The binder covered a stretch of helices and loops on a response regulator transcription factor from Flavihumibacter. This surface mixed hydrophobic side chains with charged groups and the exposed backbone of a glycine-rich loop. The binder was a two-helix minibinder of 66 residues.

Target sequence: MSSEKRELTIVIFENNEAYRQSLEMYFQEFPGIRVVGSFADGADVEKRVRESNPSLILMDIDMPVLNGIDATTKIKTLFPEQLILILTVFEENEKVFDAIKAGADGYLLKSTPPHEIVQAMFDTVAGGSPMTPVIARKILHVFARGTSVRATHTPNELTEKEKQVLQSLVEGRSYKMIALQLAISLDTVRFHIRNIYTKLHVNSATEAVALAIRNRLV

Starting binder sequence: MSEIEKEYLETMLFLQEAQQEFSKAYAKAKKSGSKEDFEEAKRKRKKVKKKGKKHKKVKKEYLKSQ

Computed backbone of the complex, before any changes:
Amino acid sequence: MSSEKRELTIVIFENNEAYRQSLEMYFQEFPGIRVVGSFADGADVEKRVRESNPSLILMDIDMPVLNGIDATTKIKTLFPEQLILILTVFEENEKVFDAIKAGADGYLLKSTPPHEIVQAMFDTVAGGSPMTPVIARKILHVFARGTSVRATHTPNELTEKEKQVLQSLVEGRSYKMIALQLAISLDTVRFHIRNIYTKLHVNSATEAVALAIRNRLV
Amino acid sequence: MSEIEKEYLETMLFLQEAQQEFSKAYAKAKKSGSKEDFEEAKRKRKKVKKKGKKHKKVKKEYLKSQ
């Protein structure tokens, strides 16, 4: 089955004319991507989406008439299956969470290189939820703080090196950056990560970071 | 935050993480060309699909509750 070879149709909502046009020009270079609508504001969003019926919407937040968060809410109410990827300059917590609560399928900052925007568009259509790393970290911190502190099991104590590695994970650093900062090899970082997961009874960085924040391990 | 909002955020985060893991595995497989790396990428893609189905279901429930 090669449904992945079908054309990805997109609608762009973007107030900045130069940036909007640069995105359109960039996307024209990709076989399998077609821009079927391009709008500077949130006017007539129901009509525009209904008539274009796109695979995916790229949605800025700061737009006249109807901002991108309110537009997202309206679109998701009228077209619940419509995929919407936020592409914006806003990274403050309130904007991020308002967009997620409105039903956005992903959230990218405009600082994202164009080739990564294209990858995120394909990831979204394939069922992913792409996010710029700083945005993903904001969501993770709110999720972790919004849960109650629970009775913990009695895990083995983390070593000082493991605490340092875990702290770096909480700060959103890559394994390579952790290796550089701690003056250890990448393989040694992976070894510590594995031990942290075992001691905390978790299976992923997301789980480890959430637990670390919730229980104030670092 | 409500239980459904917590589940919505949780499934979204796990989906995002799974997608990143797949992207890395696939990039490695394309570079190496090895069957083992493509099989690993295939396992990661299945994980993305599983997480995506769960997130989509939870998201529907969350948005209805709003």

All structures and binding effects described here, however plausible, were computed rather than measured. Each round mutated the binder and compared the variant with the working design, the best one found up to that point.

## Round 1: Y8→F + G52→Y + K60→N

In the binder's first helix, Y8 packed against target I100 and hydrogen-bonded to its backbone. In the second, G52 grazed target G127, and K60 formed a salt bridge with target E81. The predicted outcome for engagement of the target was a large loss, and the starting design was kept.

F8 still touched I100 but lacked the hydroxyl for the hydrogen bond, N60 lost the salt bridge, and Y52 pressed against G127. Either polar loss, or the added bulk, could have been responsible.

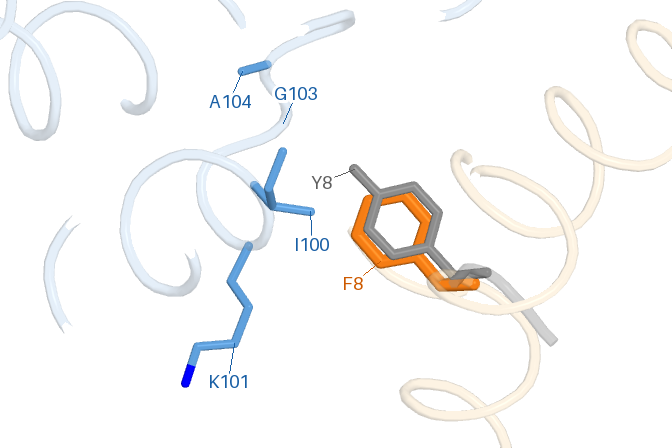
Y8→F near target I100 and K101, with the old side chain in gray, the new one in orange and target residues in blue. These views use one predicted model apiece and draw its polar contacts as dashes; the description keeps to bonds found in a majority of the models.

## Round 2: L15→N + Q16→N

Both positions lay in the first helix, where L15 rested on target G128 and S129, and Q16 on target M131. With these mutations installed, the binder was predicted to be far superior, and it became the working design.

N15 hydrogen-bonded to target S129 and the backbone of G127, while N16 bonded to the backbone of S129. Both kept their packing. Short amides probably suited this loop because its exposed backbone offered polar partners at close range, although the two contributions could not be separated.

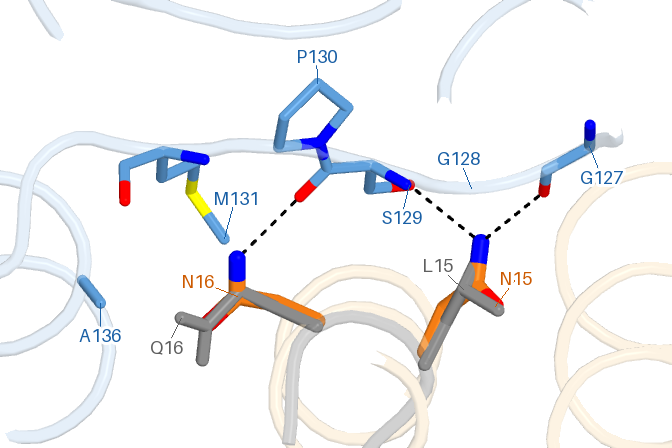
L15→N + Q16→N beside the target segment from G127 to M131.

## Round 3: Y8→L + E10→Y + L63→M

Y8 engaged target I100, E10 lay against target F143, and L63, near the end of the second helix, touched target G103. The computed outcome was no real change in binding, so the working design stood.

L8 packed on target I100 and K101, Y10 stayed on F143, and M63 shifted to target A102. Binder L9 also reached I100. New packing may have offset the lost hydrogen bond of Y8, which was evidently dispensable in this combination.

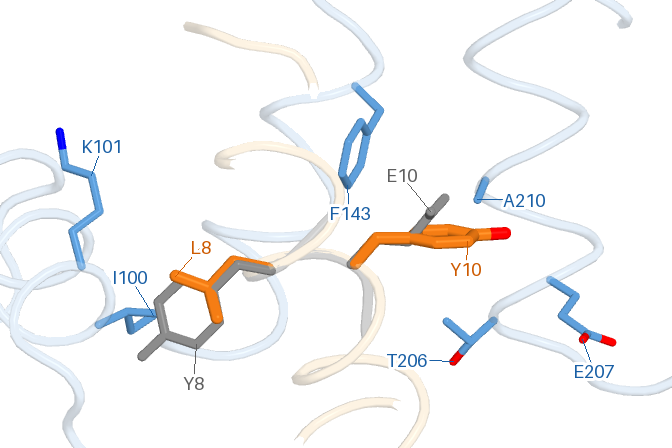
Y8→L + E10→Y near target I100, K101 and F143, with the old binder laid onto the new pose.

## Round 4: S23→H

S23, farther along the first helix, had no steady contact with the target. Predicted binding under S23→H was improved, and the mutation was carried forward.

H23 packed against target Q119 and D123 and hydrogen-bonded to D123. Histidine apparently spanned a gap that serine could not, bringing a hydrogen-bond donor to an acidic side chain.

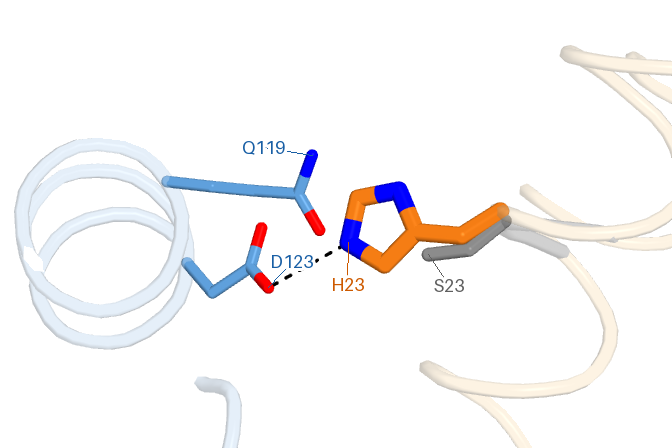
S23→H beside target Q119 and D123, with the old binder laid onto the new pose.

## Round 5: Q19→F + K47→E + G52→A

Q19 packed on target D123. In the second helix, K47 made no lasting target contact and G52 only brushed target G127. The mutant was classified as affinity-enhancing in the prediction, and all three mutations entered the working design.

F19 spread across target D123, A126, G127 and G128, and A52 settled against G127. E47 remained out of contact. Small target residues plausibly left room for a flat ring, and alanine generally stabilizes a helix relative to glycine, but no mutation was tested alone.

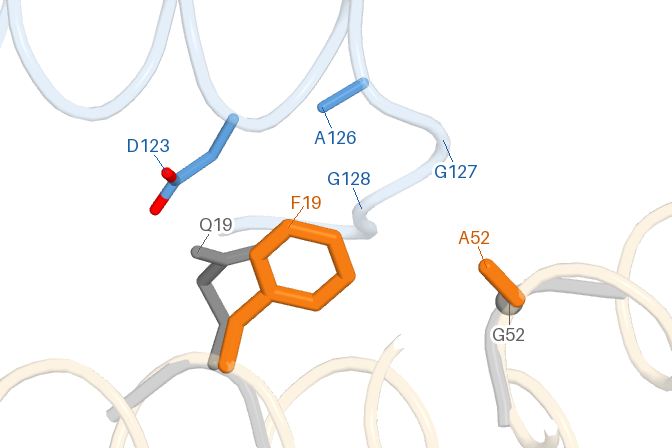
Q19→F + G52→A near target D123, A126, G127 and G128.

## Round 6: K24→E

K24, in the first helix, had no steady partner on the target. Reversing its charge was predicted to leave engagement unchanged, and lysine was retained.

E24 found no partner either, which probably explained the indifference.

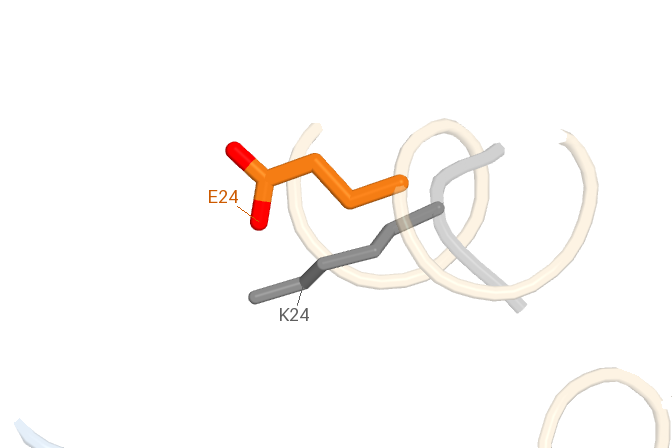
K24→E, with no target residue close enough to be drawn.

## Round 7: M12→E + L63→I

M12, in the first helix, nestled among target I100, S129 and M131, while L63 touched target G103. With these mutations installed, the binder was expected to be far inferior, and it was set aside.

The variant could not be placed reliably on the target, so its contacts were unknown. Burying a carboxylate between isoleucine and methionine seemed the likelier problem, though branched I63 could have contributed.

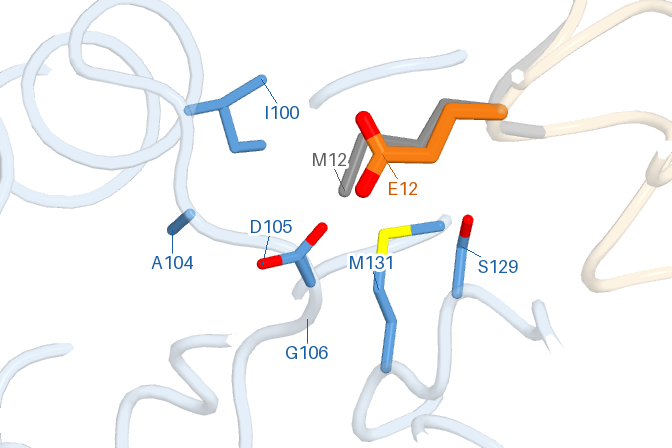
M12→E near target I100, S129 and M131, with the variant laid onto the earlier design's pose.

## Round 8: A52→S

A52 rested against target G127. The modelled outcome of A52→S was no appreciable change in binding, and alanine stayed.

S52 made the same contact, and its hydroxyl apparently added nothing useful.

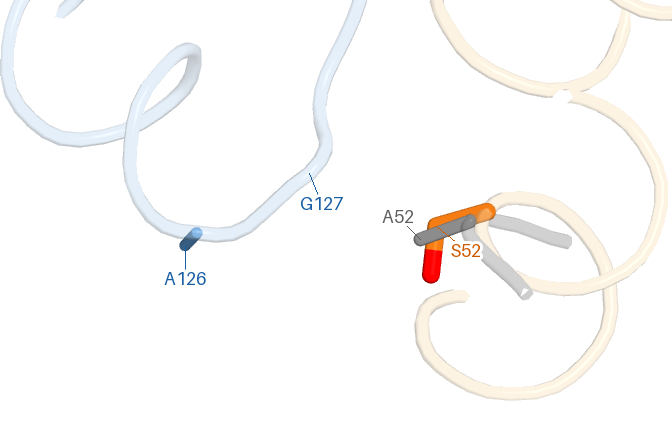
A52→S beside target A126 and G127.

## Round 9: K6→L

Near the start of the first helix, K6 lightly touched target F143, G146 and T147. Predicted binding under K6→L was preserved, and the mutation was not adopted.

L6 packed more closely on those residues, while binder L9 gained target F97 and binder L13 lost target A136. Closer packing at this edge seemed to offer little net benefit.

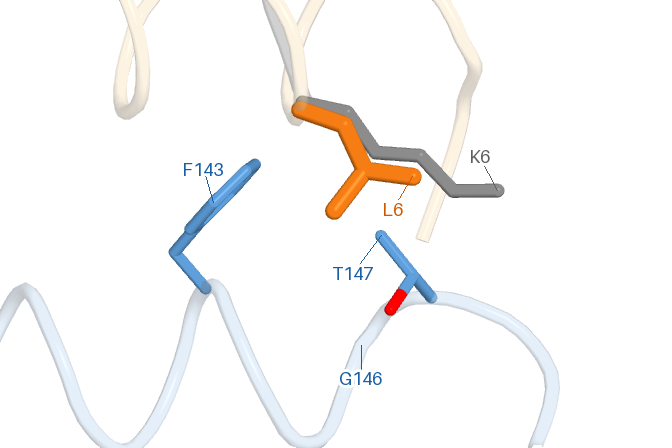
K6→L near target F143, G146 and T147.

## Round 10: K60→R

K60 paired with the carboxylate of target E81. The mutant was computed to be affinity-neutral, leaving K60 in place.

R60 kept the salt bridge, suggesting that either long, positive side chain could serve.

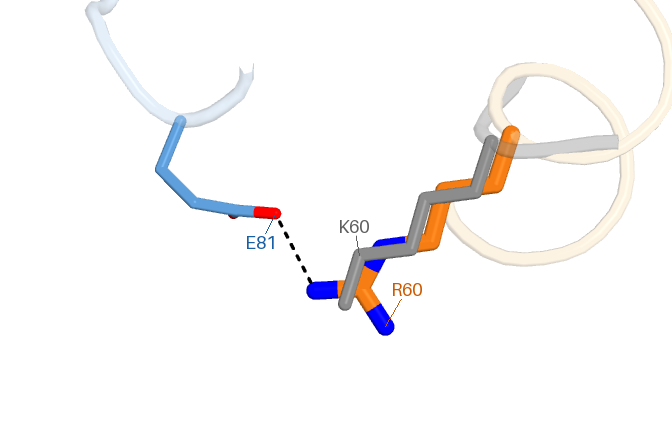
K60→R opposite target E81.

## Round 11: E17→Q

E17, in the first helix, hydrogen-bonded to target S204 and T206 and to the backbone of A205 and T206. The predicted outcome for engagement was no change, and glutamate was kept.

Q17 lost these bonds and only skimmed T206. The contacts did not explain why this cost so little.

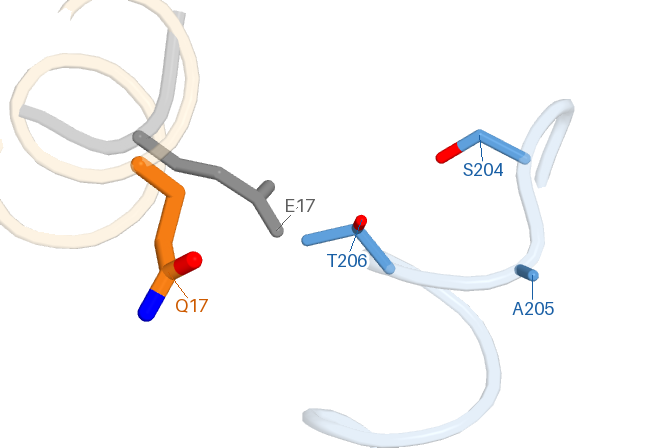
E17→Q beside target S204, A205 and T206.

## Round 12: F14→I + E21→Q + K24→E

Along the first helix, F14 packed on target T206 and E207, whereas E21 and K24 had no stable target contacts. With these mutations installed, the binder was predicted to be equivalent, and the working design was unchanged.

I14 covered the same residues, while Q21 and E24 stayed free. Position 14 apparently did not require an aromatic ring.

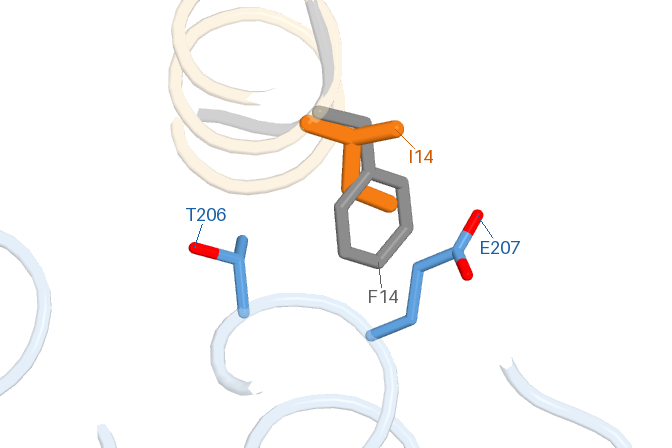
F14→I against target T206 and E207.

## Round 13: E10→D + H23→F + K60→R

E10 touched target F143, H23 by now hydrogen-bonded to both target Q119 and D123, and K60 paired with target E81. The computed outcome was a large loss of binding, and the variant was discarded.

D10 and R60 kept their contacts, but F23 merely packed on D123. Binder E17 also lost its bond to target S204. Since K60→R alone had been neutral, suspicion fell on the missing histidine hydrogen bonds, or on aspartate, which is a poor helix former.

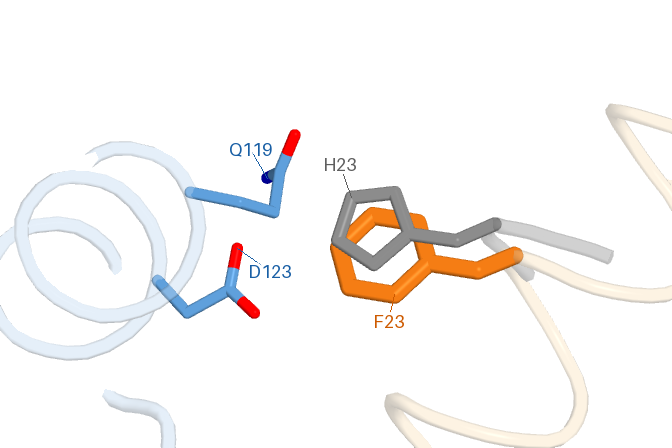
H23→F beside target Q119 and D123.

## Round 14: K6→N + F19→L + A52→I

K6 grazed the target around F143, F19 covered target D123 and A126 through G128, and A52 touched target G127. Binding under these mutations was predicted to be preserved, and none was carried forward.

N6 packed on F143, L19 on target D123 and P130, and I52 on G127 and G128. The larger I52 may have covered some of the surface that the ring vacated.

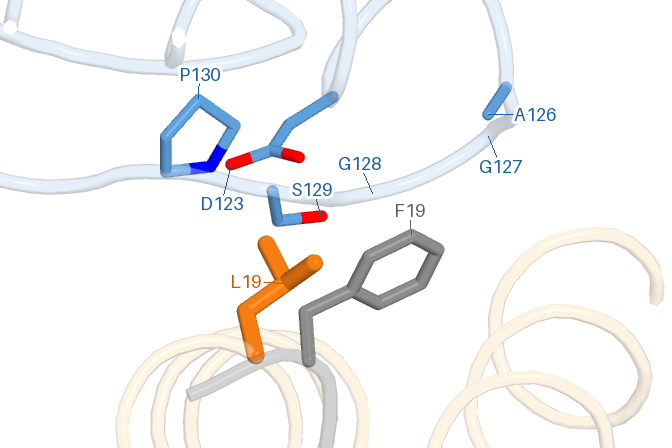
F19→L near target D123 and the segment from A126 to P130.

## Round 15: L9→E + F14→K + Y62→S

In the first helix, L9 packed on target I139, and F14 on target T206 and E207. In the second, Y62 lay against target K101. The mutant was classified as strongly affinity-reducing in the prediction and was dropped.

No dependable binding arrangement emerged. Two hydrophobic side chains had become charged and an aromatic one had been cut short, so lost nonpolar packing was a plausible cause, without any one mutation being singled out.

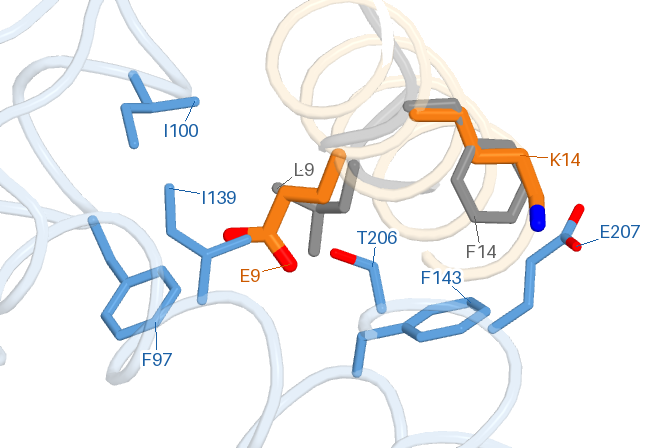
L9→E + F14→K near target I139, T206 and E207, with the variant laid onto the earlier design's pose.

## Round 16: M12→L + N16→F + F19→N

M12 contacted target I100, S129 and M131, N16 now hydrogen-bonded to the backbone of M131, and F19 spanned target D123 and A126 through G128. The predicted outcome for engagement was a large loss, so the working design remained.

L12 reached only I100. F16 packed on target M131 and A136 but could not make the backbone bond, and N19 bonded to D123 while leaving the loop. Binder E17 also lost its bonds to target T206. All three mutations altered the fit to the loop, and they may have shared the blame.

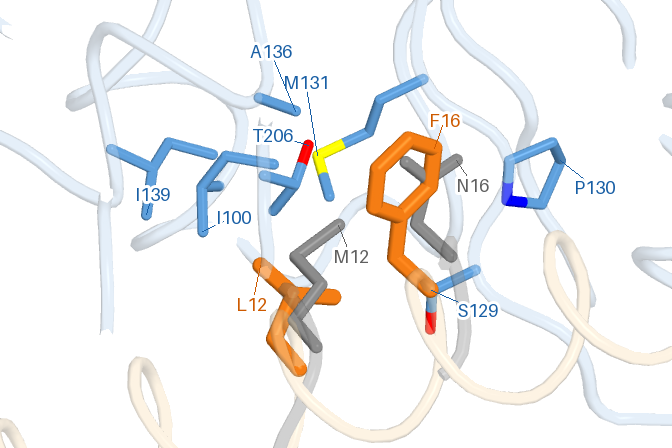
M12→L + N16→F near target I100, S129, M131 and A136.

## Round 17: F14→M

F14 lay across target T206 and E207. With F14→M installed, the binder was expected to be equivalent, and phenylalanine was retained.

M14 touched only T206. As with isoleucine, another sizeable hydrophobic side chain seemed sufficient.

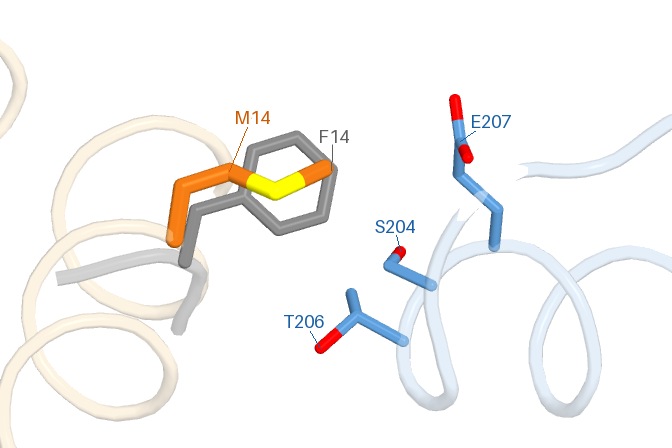
F14→M near target S204, T206 and E207.

## What the target wants from a binder

The best design overall came from round 5 and carried L15→N + Q16→N + Q19→F + S23→H + K47→E + G52→A. It was predicted to bind far better than the starting design, with a confidently modelled interface.

Final binder sequence: MSEIEKEYLETMLFNNEAFQEFHKAYAKAKKSGSKEDFEEAKRKRKEVKKKAKKHKKVKKEYLKSQ

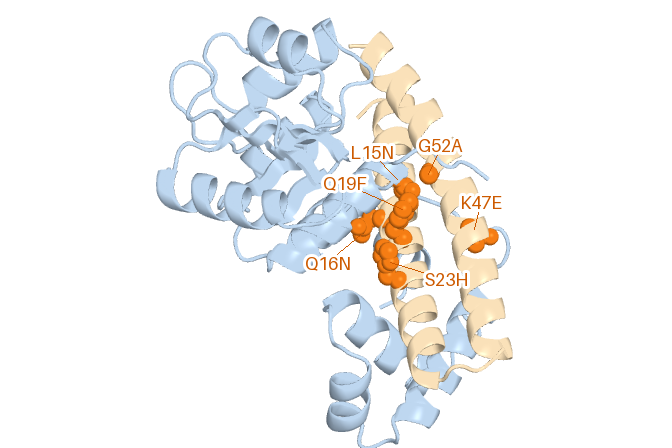
The final complex, with the target in pale blue, the binder in pale orange and side chains that differ from the start as orange spheres.

The predictions favored a close fit to the target loop from G127 to M131, with short amides at binder positions 15 and 16 to bond with it and methionine at 12 between target I100 and M131. They also favored histidine at 23, facing target Q119 and D123, which was the only gain traced to a single mutation.

Around these, the favored design placed hydrophobic side chains at binder positions 9 and 13 against target I139 and its neighbors, at 14 against T206, and at 19 near D123 and the loop. Its second helix offered Y62 to target K101, K59 to target D105, and a positive charge at 60 to target E81. Binder positions 6, 14, 17, 24 and 52 each tolerated a single substitution with little predicted effect.

The predictions argued against putting charges at binder positions 9, 12 or 14, and against exchanging the hydrogen-bonding side chains at 16 or 23 for phenylalanine. Each of these warnings, however, rested on a variant with several mutations.